An arginine on a β-strand, a positive charge set among hydrophobic and acidic side chains, marked this site on a (2Fe-2S)-binding protein from Eubacteriales. The target sequence may be one domain of that protein, and the binder was a nanobody.

Target: MINLKINTRENTYNIKCEEGLTLKEVLKNENINFIFPCGANGRCGNCKIRVLNGIEKPTNLDNIKLSKYEIEDGVRLACCIYLKKDMEIFLNEIKEYNFLDL

Starting nanobody: QVQLQESGGGLVQAGGSLRLSCAASGNTLIRPAKGWYRQAPGKEREFVAAIFRLGEIYYADSVKGRFTISRDNAKNTVYLQMNSLKPEDTAVYYCASGFGLYWGQGTQVTVSS

Residues are numbered sequentially along each chain, not by an antibody scheme. All structures and effects came from computation, and none from experiment.

At the start, the binder's CDR2 loop lay across the target's R50, L52, F90 and Y97. CDR1 and CDR3 both reached the target's D73, while framework residues met its L52 and N53.

## Trial 1: P32K, F52K, R53Q

With P32K, F52K and R53Q, predicted affinity decreased. The binder's P32 had grazed the target's E72, F52 had rested against the target's R50 and D73, and R53 against its Y69 and Y97. The variant could not be placed reliably, so no single mutation could be blamed.

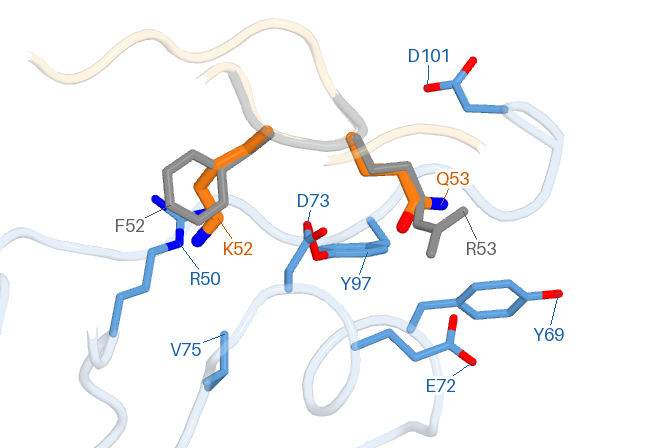
R53Q and F52K laid onto the earlier pose near the target's R50, D73 and Y97, with old side chains gray, new ones orange and target residues blue. These views use one predicted model apiece and draw its polar contacts as dashes; a bond that most other predictions lack is treated as absent in the text.

## Trial 2: Y58N

Y58N was a predicted regression from the running best. The CDR2 tyrosine had covered the target's L52 and F90, and the variant's pose was uncertain. A small, polar asparagine was probably a poor partner for those hydrophobic side chains.

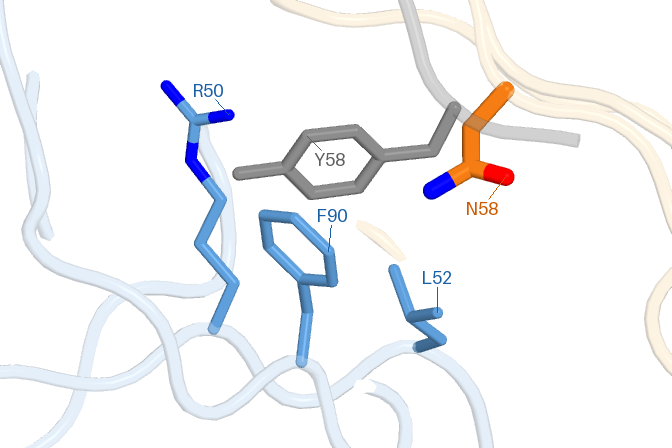
Y58N beside the target's R50, L52 and F90.

## Trial 3: F52Y, R53N, E56F

The combination of F52Y, R53N and E56F was computed to reduce affinity. It altered two packing residues in CDR2 and removed the acid that formed a salt bridge with the target's R50. No dependable pose emerged to show which change mattered.

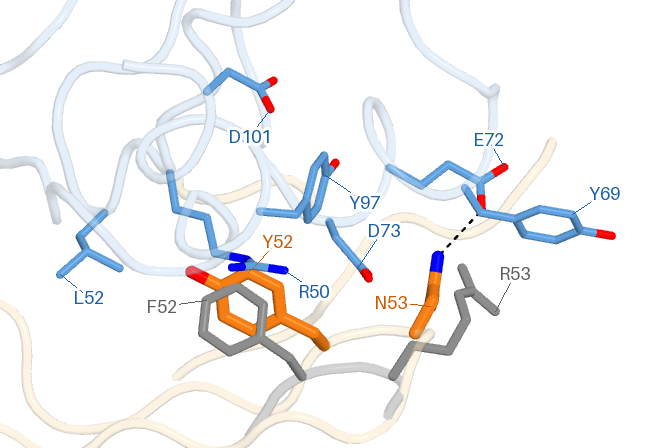
R53N and F52Y near the target's R50, Y69, D73 and Y97.

## Trial 4: L54W

L54W destabilized the modelled complex. The leucine had fitted against the target's Y97 and D101. Tryptophan may have been too bulky there, although the variant's placement was too doubtful to tell.

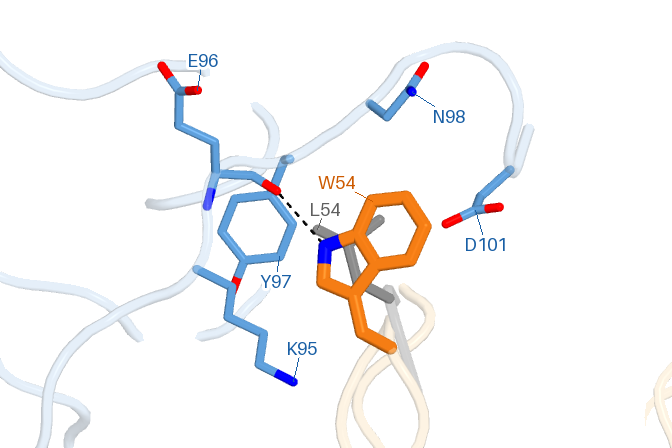
L54W near the target's K95, Y97 and D101.

## Trial 5: K34R

Consider K34R, which improved predicted binding and became the running best. The CDR1 lysine had made no lasting target contact, and the arginine only brushed the target's E72. However, the binder's S97 and the backbone of its G98 gained hydrogen bonds to that glutamate. The benefit may therefore have been indirect, through the positioning of CDR3.

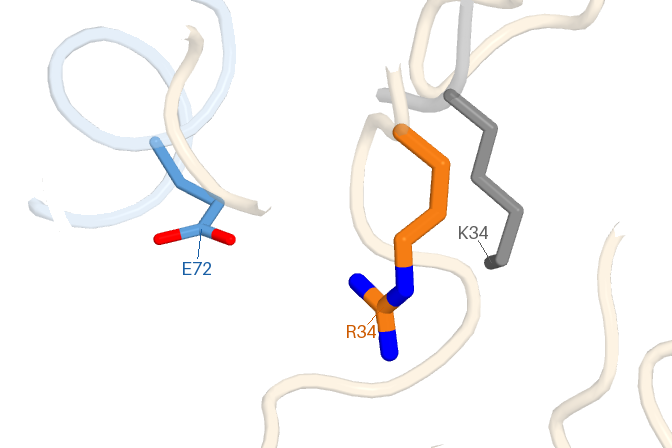
K34R and the target's E72.

## Trial 6: P32T

The P32T variant's predicted affinity fell. Threonine lay against the target's E72, as proline did in the running best, but the binder's S97 lost its hydrogen bond to E72. The binder's L29 and Y37 also lost packing with the target's K68 and N53, respectively. Proline's rigid ring may have helped hold CDR1 in shape.

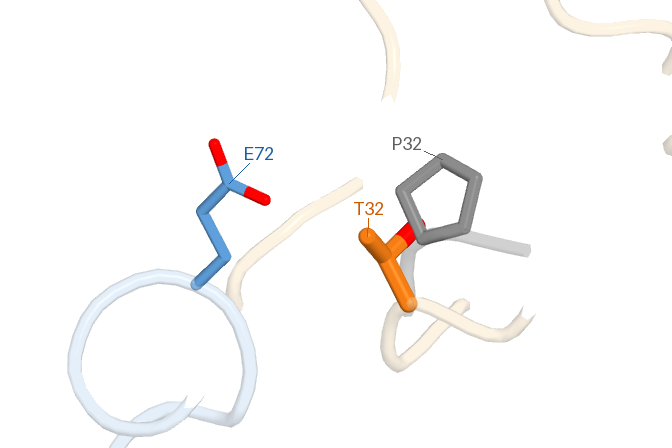
P32T beside the target's E72.

## Trial 7: F52R, R53Y

F52R with R53Y was a large step back in the predictions and yielded no trustworthy pose. The binder's F52 had contacted the target's R50, L52 and D73. Its R53 had packed against the target's Y69 and Y97 and hydrogen-bonded to D73 and D101. Placing an arginine near the target's R50 may have added repulsion, but the two mutations were not separated.

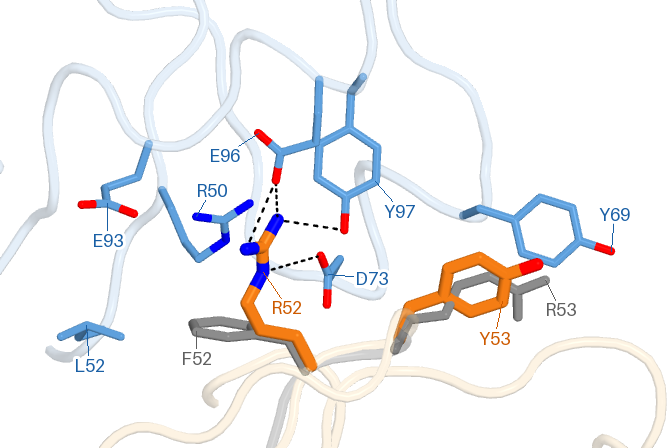
F52R and R53Y near the target's R50, Y69, D73 and Y97.

## Trial 8: L29S, Y58L

L29S with Y58L was predicted to enhance affinity, and both were carried forward. Serine gave up leucine's packing on the target's K68 and Y69 and kept only a light touch on E72. L58 retained tyrosine's contact with the target's L52, but not with its F90 or N7.

The binder's framework Y37 and F47 gained packing on the target's L52, while F52 lost it and CDR3 lost its hydrogen bonds to the target's E72. The nanobody seemed to have settled differently, and neither mutation could be credited alone.

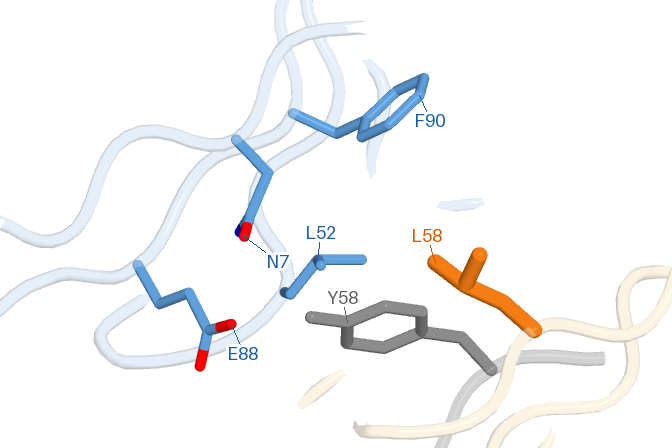
Y58L among the target's N7, L52, E88 and F90.

## Trial 9: G98P

G98P strongly destabilized the predicted complex. The CDR3 glycine had only skimmed the target's I55 and E72, and the variant had no reliable placement. Proline restricts the backbone, which this version of the loop may not have tolerated.

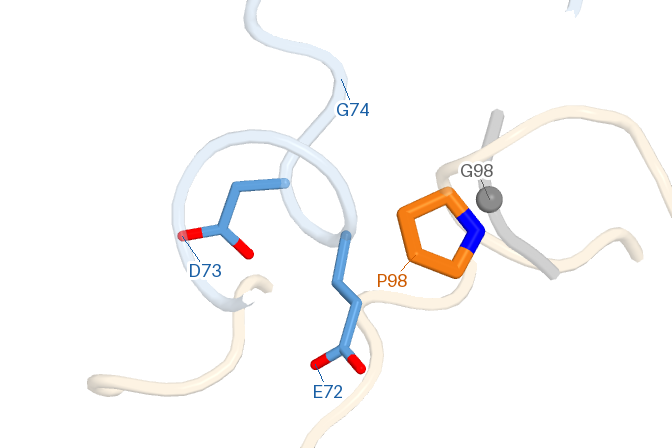
G98P laid onto the earlier pose near the target's E72, D73 and G74.

## Trial 10: A33H, L58Y

Next came A33H with L58Y, which greatly worsened predicted binding. The binder's A33 had sat against the target's D73, and L58 against its L52. The new pose was unresolved. Tyrosine had served at position 58 before, so crowding by histidine was a plausible but unproven cause.

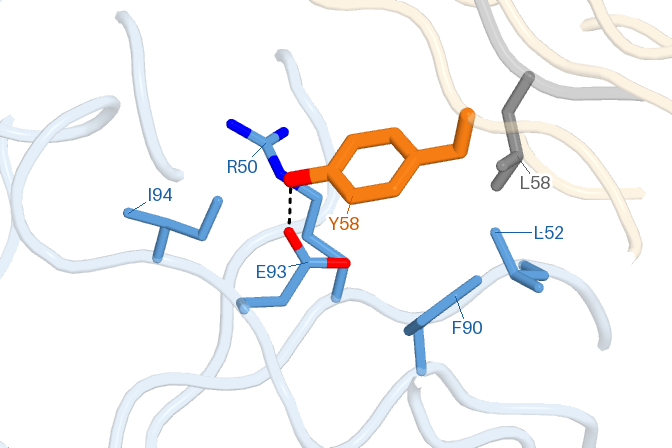
L58Y near the target's R50, L52 and F90.

## Trial 11: G98V

The G98V variant's computed affinity dropped sharply. Valine packed against the target's E72, which glycine had scarcely reached, so the contacts did not explain the loss. A branched side chain may have strained the loop.

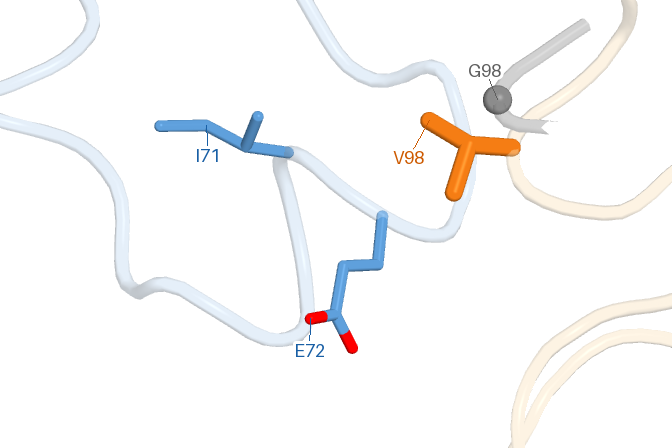
G98V beside the target's I71 and E72.

## Trial 12: A33G

A33G was a predicted improvement and became the new running best. Alanine had packed against the target's D73, whereas glycine hydrogen-bonded to it through the backbone. Removing the methyl group probably let the main chain approach the aspartate, which would also fit the result with histidine.

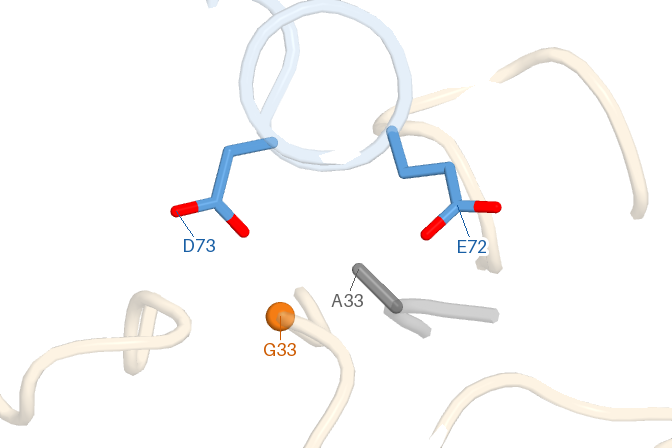
A33G beside the target's E72 and D73.

## Trial 13: F52D

F52D was computed to be strongly affinity-reducing. Like phenylalanine, aspartate lay against the target's R50 and D73. It gained a salt bridge to R50 but brought a negative charge close to D73, and the binder's E56 lost its own bridge to R50. Other packing contacts were reshuffled. A neutral ring apparently suited this spot between opposite charges better.

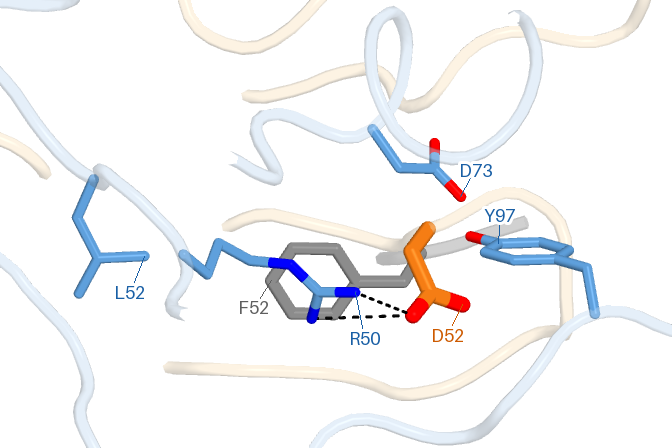
F52D with the target's R50, L52 and D73.

## Trial 14: G98P, F99S, L101E

Together, G98P, F99S and L101E stabilized the modelled complex, and all three were kept. In CDR3, P98 now packed against the target's D73. S99 traded phenylalanine's contacts with the target's D73 and G74 for packing and a backbone-to-backbone hydrogen bond with E72. E101 gave up leucine's contacts with the target's I55 and K57, and the binder's framework D61 gained a hydrogen bond to the target's T12.

G98P had fared badly alone, so its effect seemed to depend on its neighbours.

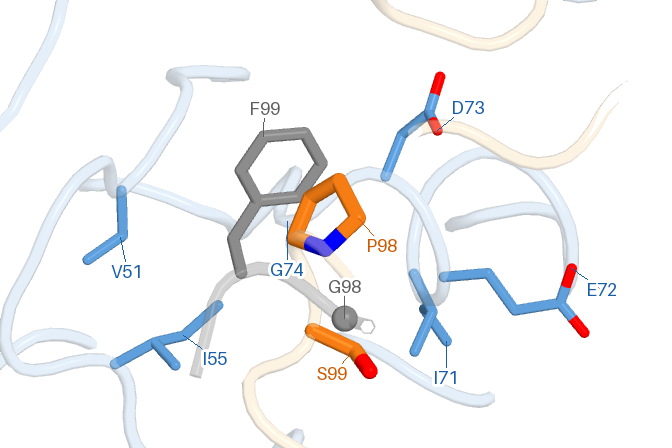
F99S and G98P near the target's E72, D73 and G74.

## Trial 15: S29F, P98G, S99F

Consider S29F with P98G and S99F, which left predicted binding far weaker and the pose uncertain. The binder's S29 had made no consistent target contact, but P98 and S99 had held the target's D73 and E72. Reverting that pair may have undone the loop's fit, although F29 could also have contributed.

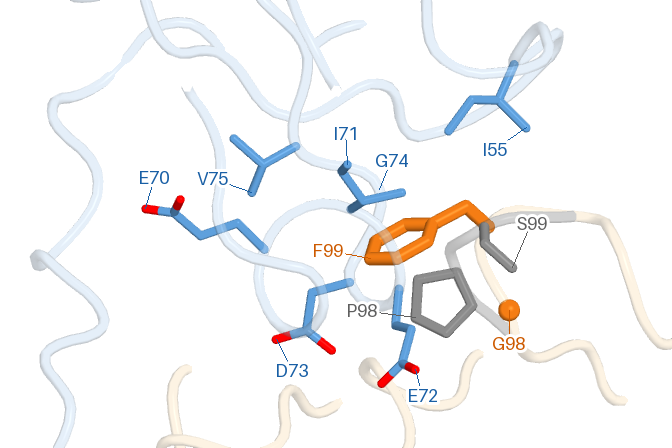
S99F and P98G laid onto the earlier pose near the target's E72, D73 and G74.

## Trial 16: P98R

With P98R, predicted affinity decreased steeply. Arginine kept proline's contact with the target's D73 and added a hydrogen bond to the backbone of its V51. Elsewhere, the binder's R53, L54 and D61 lost interactions with the target's E72, Y97 and T12, respectively. One local gain apparently came at the cost of the wider fit.

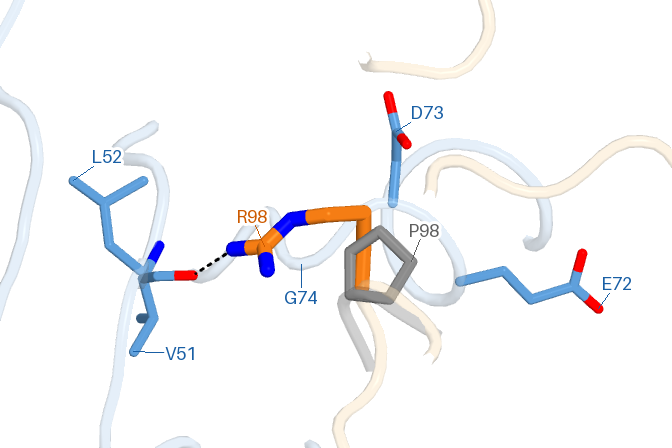
P98R near the target's V51, E72 and D73.

## Trial 17: F52W, L54A

F52W with L54A fell behind the running best in the predictions. Tryptophan kept the contacts with the target's R50 and D73, reached its L52 and F90, and hydrogen-bonded to the D73 backbone. Alanine lost leucine's packing on the target's Y97. The binder's E56 gained a salt bridge to the target's R9, but R53 lost its bridge to the target's E72. The losses may have outweighed the gains, though tryptophan was never tried alone.

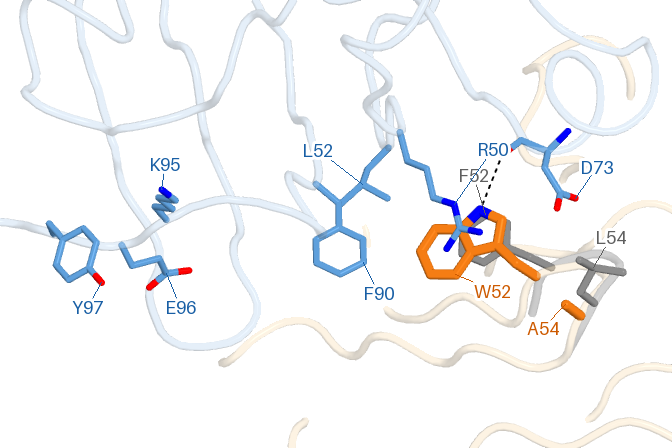
F52W and L54A near the target's R50, D73, F90 and Y97.

## Trial 18: R53N

R53N was predicted to reduce affinity greatly. Asparagine kept contact with the target's Y69 and the backbone hydrogen bond to its D73, and added a side-chain bond to D73. It lost arginine's packing on the target's Y97 and salt bridge to E72. The binder's R31 bridged to E72 instead, apparently without making up for arginine's reach and charge at position 53.

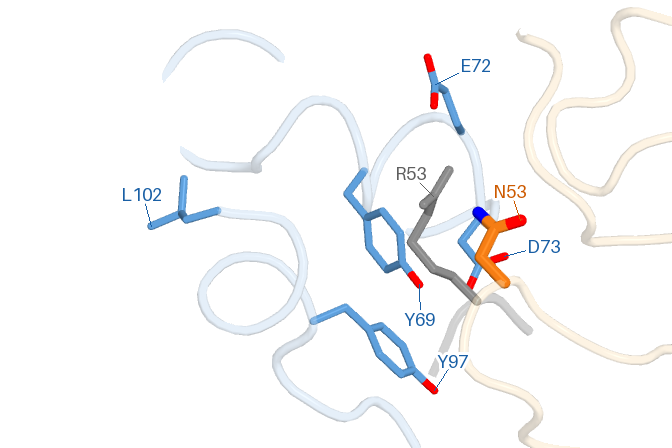
R53N among the target's Y69, E72, D73 and Y97.

## Trial 19: E56P, L58I

E56P with L58I left the modelled complex about as stable as before, so neither was kept. Proline exchanged the salt bridge with the target's R50 for packing on its F90. Isoleucine covered the target's L52 and F90, as leucine did in the running best. Other shifts, including a new bond from the binder's L54 backbone to the target's R50 and the loss of the binder's R53 bridge to E72, seemed to balance out.

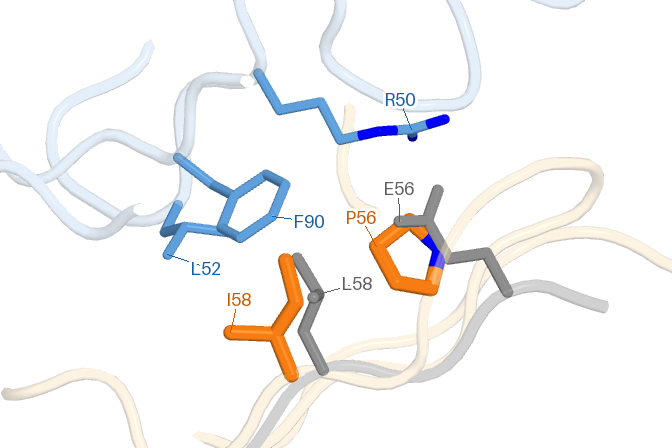
L58I and E56P beside the target's R50, L52 and F90.

## The final design

The best design overall came from trial 14 and carried L29S, A33G, K34R, Y58L, G98P, F99S and L101E. It was predicted to bind far better than the starting nanobody, with a confidently modelled interface.

Final nanobody: QVQLQESGGGLVQAGGSLRLSCAASGNTSIRPGRGWYRQAPGKEREFVAAIFRLGEILYADSVKGRFTISRDNAKNTVYLQMNSLKPEDTAVYYCASPSGEYWGQGTQVTVSS

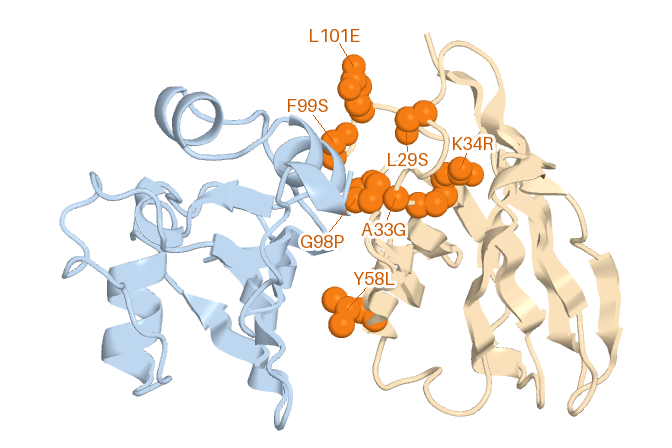
The whole final complex, with the target pale blue, the binder pale orange and the side chains that differ from the start as orange spheres.

At the target's acidic E72 and D73, the predictions favored arginine at binder position 53, which also reached the target's Y69 and Y97. They favored glycine at 33, proline at 32, and arginine over lysine at 34. In CDR3, they favored P98 and S99 as introduced together with E101.

Elsewhere, they favored a neutral phenylalanine at binder position 52, between the target's R50 and D73, and leucine at 54 against the target's Y97. Position 58 suited an aliphatic side chain over the target's L52 and F90. The binder's E56 paired with the target's R50 but appeared replaceable. Framework residues Y37, R45, F47 and D61, never mutated, completed the interface at the target's L52, N53 and T12.

The predictions disfavored a charge at binder position 52, asparagine at 53 or 58, tryptophan at 54, and valine or arginine at 98. An added contact was repeatedly a poor bargain when it disturbed those already in place.